An antibody Fv against Serratia acyl carrier protein

A serine at the start of a helix, the residue that in acyl carrier proteins bears the phosphopantetheine arm, marked the site on this Serratia target.

Target sequence: METIGQRVLGTLAKLQGINKSNMSIDADFFFDLEMDSLDRVEALTLLEQEFGMTIPLADAAKFSRVRDVVDYLTPHLSGV

Starting Fv: VH: DVQLQESGPGLVKPSQSLSLTCTVTGYSISGVNIWNWIRQFPGNKLEWMGYIKRSGRTAYNPSLKSRISITRDTSKNQFFLQLNSVTTEDTATYYCAIVVNGSQYWGQGTLVTVSA VL: DIVLTQSPTIMSVSPGEKVTLTCSASSSVDLPIQYWYQQKPGSSPKVWIYSTSNLASGVPARFSGSGSGTSYSLTISSMEAEDAASYFCLQDYLANFTFGGGTKLELK

Predicted complex (target, then binder):
């Protein structure tokens, strides 16, 4: 059974074409992961598909690092 | 440490193609995610030309899309710019750039003059 | 397409003065990434500020960045001689990267 963090890392690593073991949960999206704004939108779409939910743009705009996504998703999934 | 060097002809005639090579030393480019080409015109305006990603996906400035091609050869630690059908308005200093370990590296730039 | 306007094109500032450079986008977009680059004569540009407000490695703490929507700024709390350079804003929207025209910052 994968944790929410492992599922997020897996999703983003697949988008980036790297092994998820090489991605830190504390990685900065823009500086460490070298994501451009198109990657950011694609990542959001893939995360919504992985977790079966919608993430409003206003909330997504606040994500700076992988951990921010995990922290956002955790309370939304625990209510399921 | 990490160094980038642009190379290619300094003078190109109108209607011909401009071809540049970026050679990277001090790091294997197989570990780099994004390889960029940028140019700077007389008068100092900057223009992002495009990139190629590790996946092979490219993105090009829409103003150049029909004329530009970016490719790579990771076995030679090089990536390339081709700009077709040049005019005098393509006269600029051309830079290559990559990001390694959270730092951005640029070449020193090479001036390409397009003149009859 | 988005146009980034930087005004003035040249700004002269005395040592120790506060500097504010501005970058105005022609329209607001969702989830852009905004940068500032510094360039000194004879050198390539260097990323100075990324993601609006984060200082690149080695950038002095007197620099800061802010903004959202159509209005972005780079601030130097106290001008030093080494800060004299050209500064360019850059916006990345859906892998369409647009530079501003630049502001040349000079020491008075």
């Amino acid at each position: 059974m994968e944790t929410i963090g492992q599922r997020v890392l897996g999703t983003l690593a697949k988008l980036q074409g790297i092994n998820k073991s090489n991605m830190s949960i504390d990685a900065d999206f823009f500086f460490d992961l070298e994501m451009d704004s198109l990657d950011r939108v694609e990542a959001l779409t893939l995360l919504e598909q992985e977790f079966g939910m919608t993430i409003p743009l206003a909330d997504a705009a606040k994500f700076s690092r992988v951990r921010d996504v995990v922290d956002y998703l955790t309370p939304h999934l625990s209510g399921v | 440490d990490v160094q980038l060097q642009e190379s290619g002809p300094g003078l190109v005639k109108p209607s011909q193609s401009l071809s540049l090579t970026c050679t990277v030393t001090g790091y294997s480019i197989s570990g780099v995610n994004i390889w960029n080409w940028i140019r700077q015109f007389p008068g100092n305006k900057l223009e992002w030309m495009g990139y190629i990603k590790r996946s092979g996906r490219t993105a090009y400035n829409p103003s150049l899309k029909s004329r530009i091609s970016i490719t790579r050869d990771t076995s030679k630690n090089q990536f390339f710019l081709q700009l077709n059908s040049v005019t005098t308005e393509d006269t600029a200093t051309y830079y290559c750039a990559i990001v390694v370990n959270g730092s951005q590296y640029w070449g020193q730039g090479t001036l390409v003059t397009v003149s009859a | 397409d988005i146009v980034l306007t930087q005004s003035p094109t040249i700004m002269s500032v005395s040592p120790g003065e506060k500097v504010t450079l501005t970058c105005s986008a022609s329209s607001s977009v969702d989830l852009p990434i905004q940068y500032w680059y510094q360039q000194k004569p004879g050198s390539s540009p260097k990323v100075w500020i990324y993601s609006t407000s984060n200082l690149a490695s080695g950038v002095p703490a007197r620099f800061s960045g802010s903004g959202s929507g159509t209005s972005y700024s780079l601030t130097i709390s106290s001008m030093e001689a080494e800060d004299a350079a050209s500064y360019f804003c850059l916006q990345d929207y859906l892998a369409n990267f647009t530079f501003g025209g630049g502001t040349k910052l000079e020491l008075k």

All structures and effects on binding here were a model's predictions, plausible estimates rather than measurements. Heavy- and light-chain residues carry the prefixes H: and L:, target residues carry none, and numbering is sequential along each chain. Each candidate was made from, and compared with, the best design so far, called the template.

Candidate 1. L:Asp92Gly removed a CDR-L3 side chain that hydrogen-bonded to that serine, Ser37, and its backbone. Predicted binding strength seemed far lower than for the template. No reliable pose emerged, suggesting that these bonds anchored the complex.

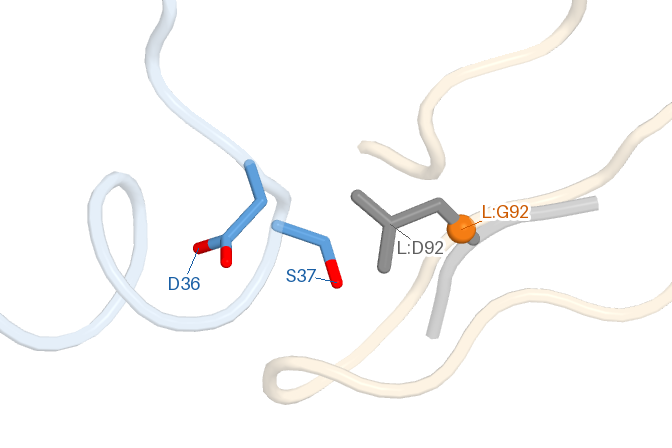
L:Asp92Gly laid onto the template's pose near Asp36 and Ser37, with the old side chain gray, the new orange and target residues blue. Each close-up shows one of several predicted models, with close polar atoms joined by dashes; only those that persist from model to model count as bonds in the text.

Candidate 2. H:Tyr51Lys replaced a hydrogen-bond partner of Asp36, and L:Asp92Tyr replaced the partner of Ser37. As far as predicted binding went, the pair was severely detrimental. The model could not place the Fv with confidence. Losing the aspartate may have sufficed, though neither substitution was isolated.

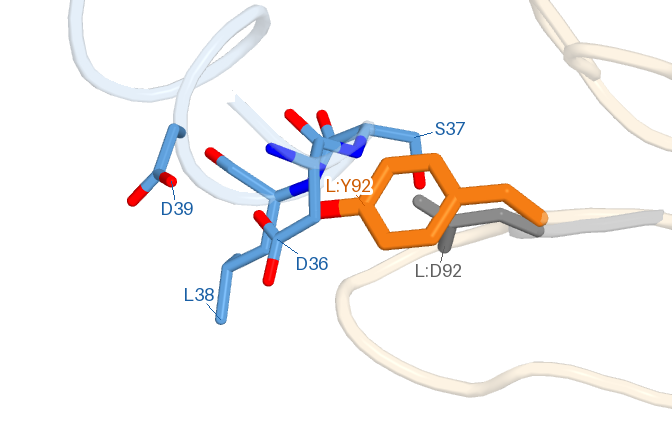
L:Asp92Tyr laid onto the template's pose near Asp36, Ser37, Leu38 and Asp39.

Candidate 3. H:Lys53Leu and H:Arg54Ser altered CDR-H2, where the lysine formed a salt bridge with Asp39 and the arginine grazed Gln16 and Ile18. The predicted outcome was a large loss of affinity. No dependable pose remained, possibly because positive charge had been withdrawn from an acidic surface.

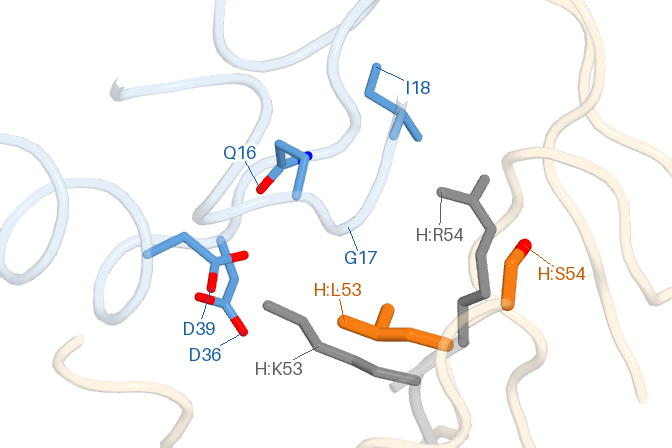
H:Lys53Leu and H:Arg54Ser laid onto the template's pose near Gln16, Ile18, Asp36 and Asp39.

Candidate 4. L:Leu31Phe enlarged a CDR-L1 residue resting against Leu57, Ala60 and Ala61. This binder was predicted to outbind the template. The ring kept those contacts and reached Arg40 and Val41, probably filling a largely hydrophobic patch more completely, although L:Ile33 lost touch with Asp36. The candidate became the template.

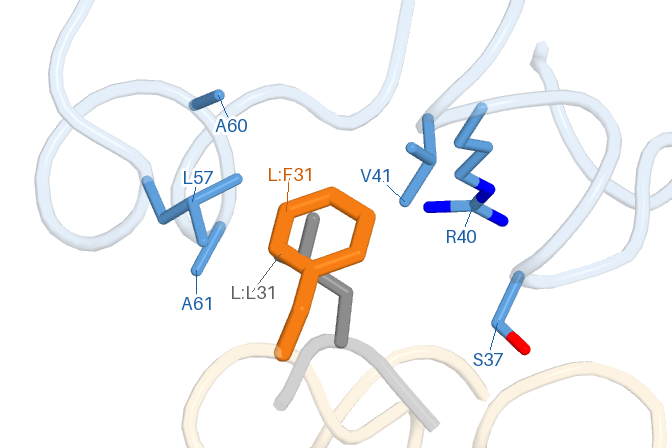
L:Leu31Phe with Arg40, Val41, Leu57, Ala60 and Ala61.

Candidate 5. L:Ser51Arg lengthened a CDR-L2 residue that only brushed Arg40 and Ser64. Modelled affinity showed a steep decline from the template. The arginine gained a salt bridge with Asp28, a hydrogen bond to Ser64 and contact with Phe30, but lay close to the positive Arg40. That repulsion, with weakened contacts elsewhere to Phe31 and Glu34, may have outweighed the gains.

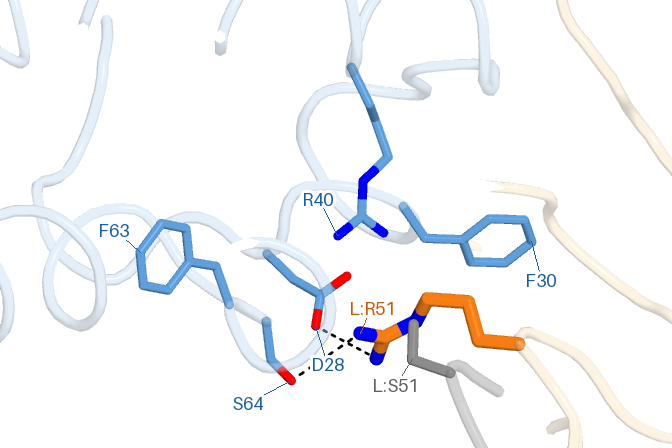
L:Ser51Arg with Asp28, Phe30, Arg40 and Ser64.

Candidate 6. H:Asn33His changed a CDR-H1 residue that lay against Glu34 and hydrogen-bonded to it. Computed binding strength seemed level with the template. Histidine lost the bond to the target's backbone but kept the packing and the bond from its own backbone, which apparently sufficed. The template stayed.

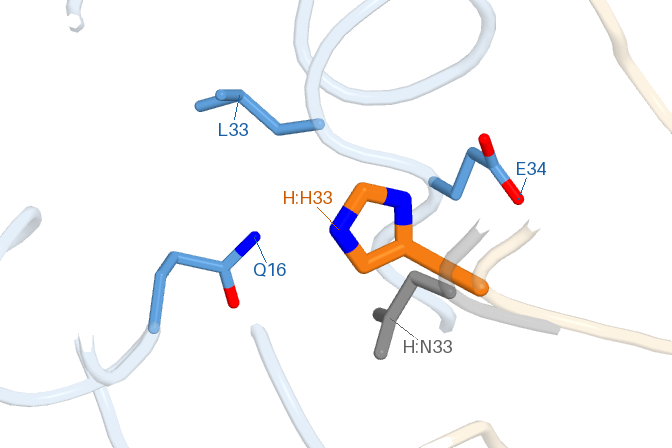
H:Asn33His beside Glu34.

Candidate 7. L:Ala56Leu added bulk to a CDR-L2 residue touching Phe31. For predicted binding, this was detrimental. Leucine still met Phe31, and H:Arg57 gained a salt bridge with Asp36, but L:Val47 lost its Phe31 contact. The longer side chain may have crowded the ring away.

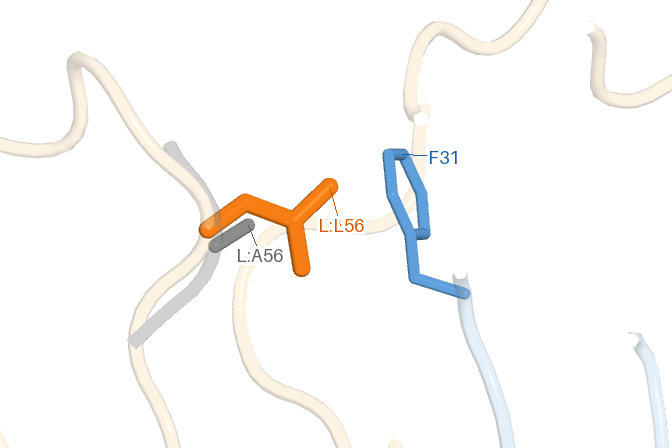
L:Ala56Leu beside Phe31.

Candidate 8. L:Tyr35Asn shrank a CDR-L1 residue lying against Phe30, while L:Ala56Val revisited the position beside Phe31. No change in affinity was predicted. Asparagine scarcely reached Phe30, valine kept the Phe31 contact, and L:Ile33 regained Asp36. Either both substitutions were tolerated or their effects cancelled, and neither was retained.

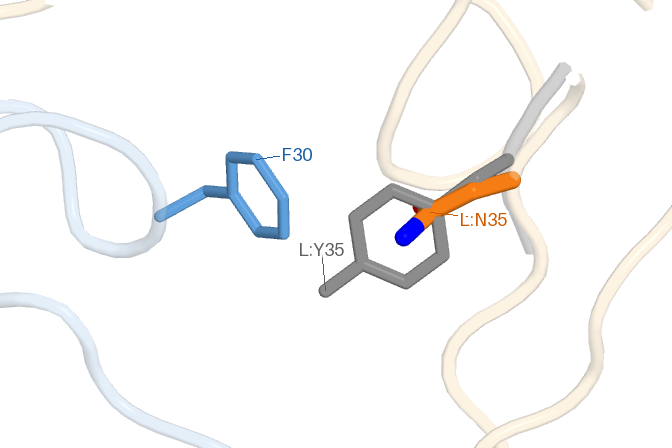
L:Tyr35Asn beside Phe30.

Candidate 9. L:Phe31Thr removed the ring spanning Arg40, Val41, Leu57, Ala60 and Ala61. The binder was predicted to underperform the template. Threonine reached only Leu57, consistent with this patch favoring a large hydrophobic side chain.

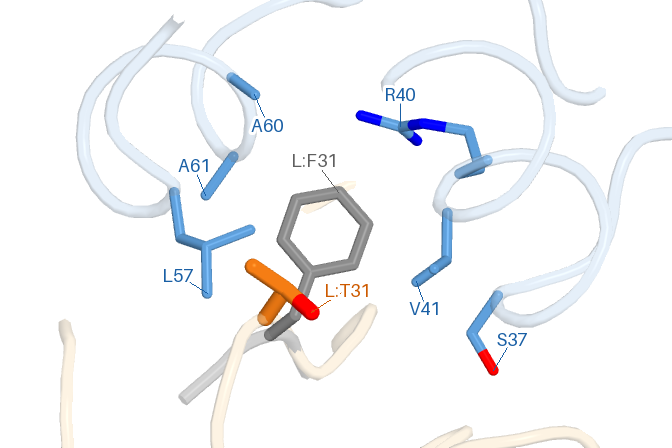
L:Phe31Thr with Arg40, Val41, Leu57, Ala60 and Ala61.

Candidate 10. H:Tyr51Phe deleted the hydroxyl from a CDR-H2 ring that touched and hydrogen-bonded to Asp36. Modelled affinity showed no real departure from the template. The ring still rested against Asp36, so the hydrogen bond appeared dispensable. The template kept its tyrosine.

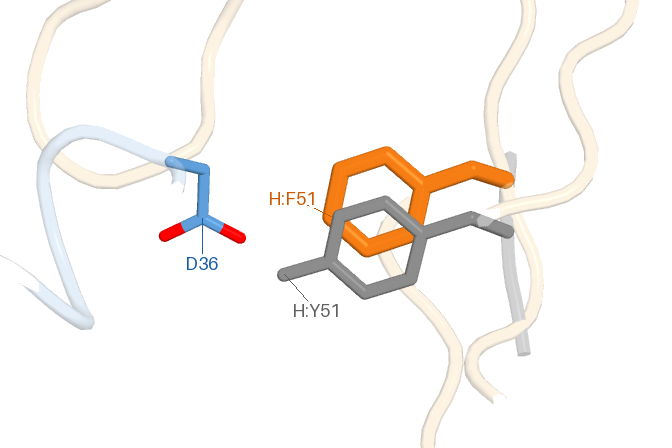
H:Tyr51Phe beside Asp36.

Candidate 11. H:Gly102Asp and H:Ser103Pro changed CDR-H3 residues that each skimmed Phe31. Predicted binding strength seemed lower than for the template. Aspartate pressed against Phe31 and proline made no lasting contact, while L:Val47 lost Phe31 and L:Asn54 lost a hydrogen bond to Ser64. A charge beside the ring or a stiffened loop could have been responsible.

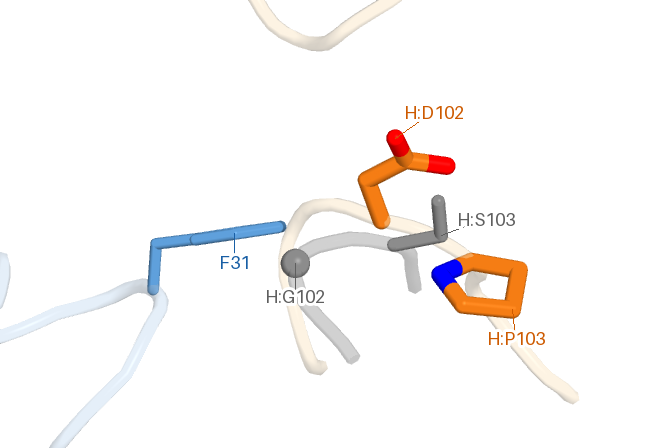
H:Gly102Asp and H:Ser103Pro near Phe31.

Candidate 12. L:Asp92Lys reversed the charge of the residue bonded to Ser37, which also sat near the negative Asp36. For expected binding, this was severely detrimental. As with glycine and tyrosine here, no trustworthy pose was found. Accepting hydrogen bonds from Ser37 seemed to matter more than matching the neighboring charge.

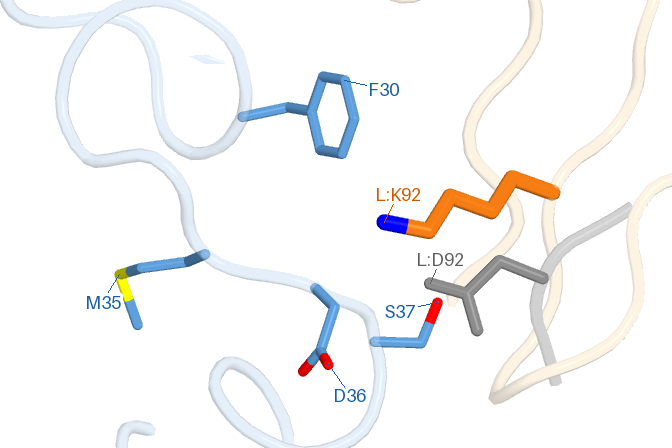
L:Asp92Lys laid onto the template's pose near Asp36 and Ser37.

Candidate 13. H:Ser55Asp changed a CDR-H2 residue without steady target contact, and L:Tyr50Glu replaced a framework ring that hydrogen-bonded to Asp28 and touched Phe30 and Phe31. The predicted outcome was a gain of affinity. H:Asp55 stayed clear of the target, and L:Glu50 kept Phe31 but sat near the like-charged Asp28. Their own contacts did not explain the gain. It may have come from neighbors settling in, as L:Ser51 bonded to Arg40 and met Ser64, and L:Phe31 reached Ser37. Both substitutions entered the template.

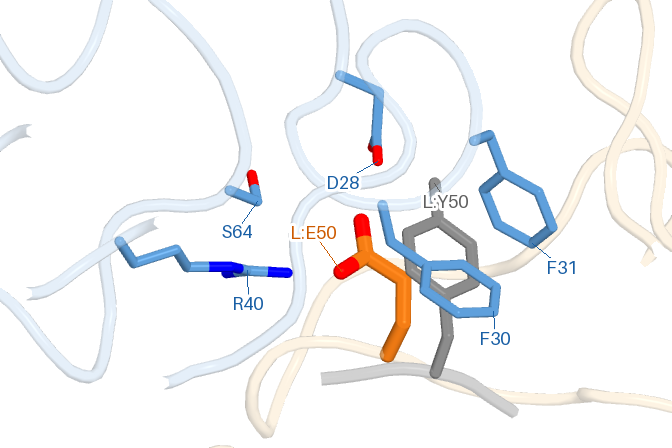
L:Tyr50Glu with Asp28, Phe30, Phe31, Arg40 and Ser64.

Candidate 14. H:Lys53Leu removed salt bridges, now to both Asp36 and Asp39, and L:Tyr35Phe took the hydroxyl from the ring against Phe30. The binder was predicted to underperform the template badly. Its placement was again uncertain. The lysine's loss, shared with candidate 3, was the likelier cause, though it was never tested alone.

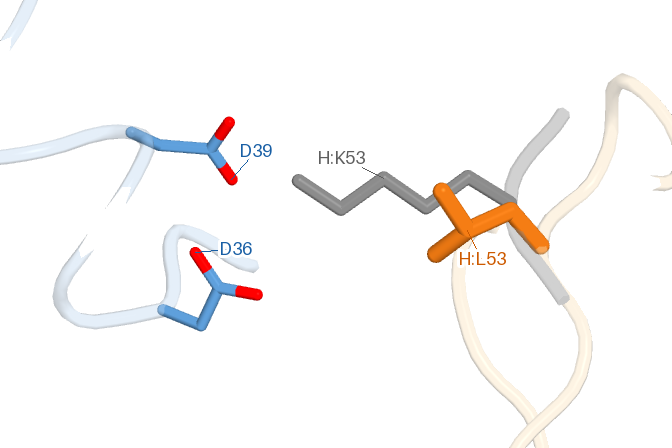
H:Lys53Leu near Asp36 and Asp39.

Candidate 15. H:Ser103Arg replaced a residue at the fringe of Phe31, and L:Tyr35Asp replaced the ring against Phe30. Modelled affinity declined sharply from the template. Neither new residue held a target contact, and L:Val47 lost Phe30. Since asparagine at L:35 had been tolerated in candidate 8, new charges near the target's aromatic rings seemed a likelier cause than loss of the tyrosine alone.

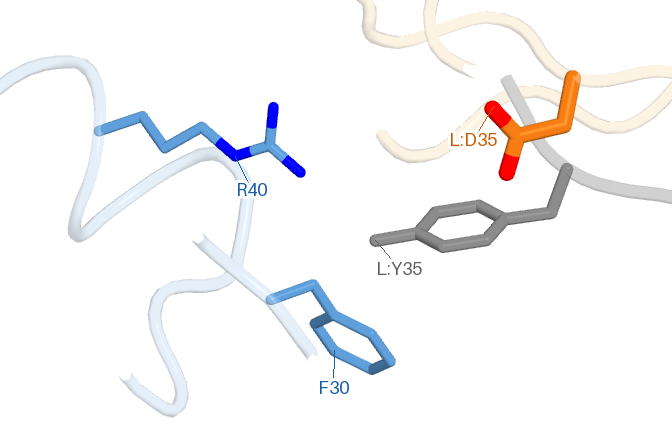
L:Tyr35Asp with Phe30 and Arg40.

Candidate 16. H:Val99Tyr enlarged a CDR-H3 residue touching both Phe30 and Phe31. Computed binding strength seemed lower than for the template. Tyrosine kept only Phe30, and L:Ser51 lost Ser64, although L:Glu50 gained a salt bridge with Arg40. The space probably suited a compact side chain better.

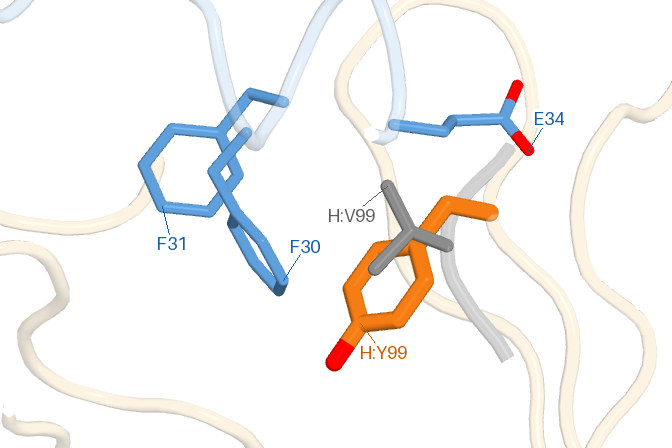
H:Val99Tyr with Phe30, Phe31 and Glu34.

Candidate 17. L:Leu94Tyr changed a CDR-L3 residue that touched Leu38 and hydrogen-bonded to Ser37 through its own backbone. For predicted binding, this was beneficial. Tyrosine kept both interactions and extended to Val41, presumably covering more of the helix's hydrophobic face. It was carried forward.

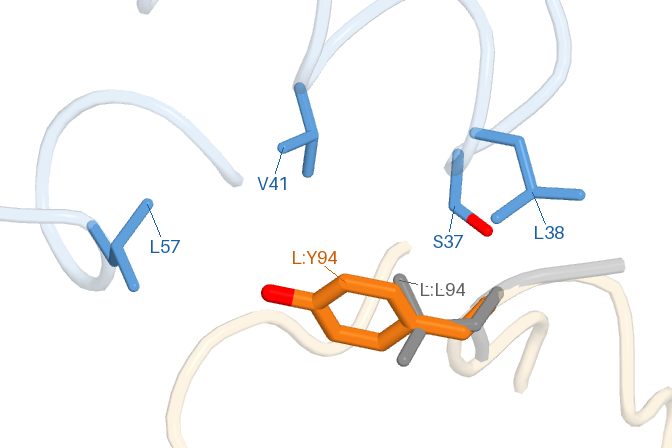
L:Leu94Tyr with Ser37, Leu38, Val41 and Leu57.

Candidate 18. H:Ala59Tyr enlarged a CDR-H2 residue that had no lasting target contact. A gain of affinity was predicted. The ring reached Leu38, probably burying more of that side chain, and the substitution was kept.

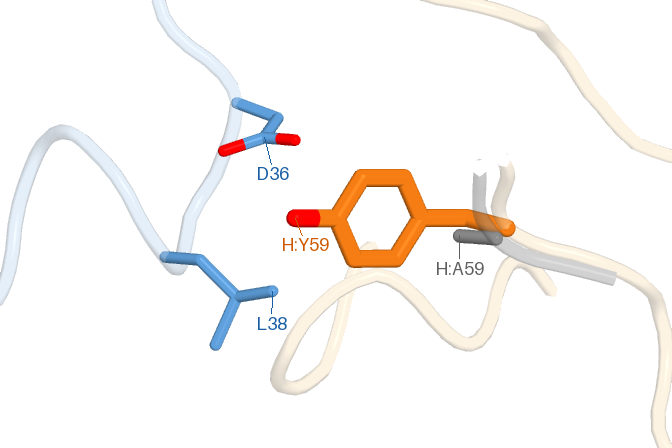
H:Ala59Tyr with Asp36 and Leu38.

Candidate 18 was the best design overall, carrying H:Ser55Asp, H:Ala59Tyr, L:Leu31Phe, L:Tyr50Glu and L:Leu94Tyr. It had a confidently modelled interface and was predicted to bind far better than the starting Fv.

Final Fv: VH: DVQLQESGPGLVKPSQSLSLTCTVTGYSISGVNIWNWIRQFPGNKLEWMGYIKRDGRTYYNPSLKSRISITRDTSKNQFFLQLNSVTTEDTATYYCAIVVNGSQYWGQGTLVTVSA VL: DIVLTQSPTIMSVSPGEKVTLTCSASSSVDFPIQYWYQQKPGSSPKVWIESTSNLASGVPARFSGSGSGTSYSLTISSMEAEDAASYFCLQDYYANFTFGGGTKLELK

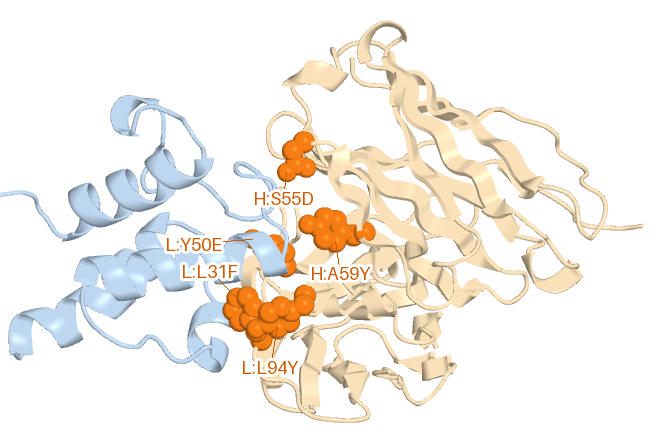
The final complex, with the target pale blue, the binder pale orange and side chains that differ from the start as orange spheres.

The predictions favored a polar anchor surrounded by aromatic packing. Ser37 wanted the aspartate at L:92, supported by backbone hydrogen bonds from L:94 and L:95. Asp36 and Asp39 appeared to want the lysine at H:53, while a ring at H:51 served with or without its hydroxyl. The clearest gains came from aromatic side chains reaching hydrophobic helical surfaces: phenylalanine at L:31 across Val41, Leu57, Ala60 and Ala61, tyrosine at L:94 over Leu38 and Val41, and tyrosine at H:59 against Leu38.

Around the target's Phe30 and Phe31, the predictions instead favored compact residues, with valine at H:99 and alanine or perhaps valine at L:56. They argued against replacing L:Asp92, shrinking L:Phe31 or placing an arginine beside Arg40. More tentatively, since these came in pairs, they disfavored removing H:Lys53 and adding charge at L:35, H:102 or H:103.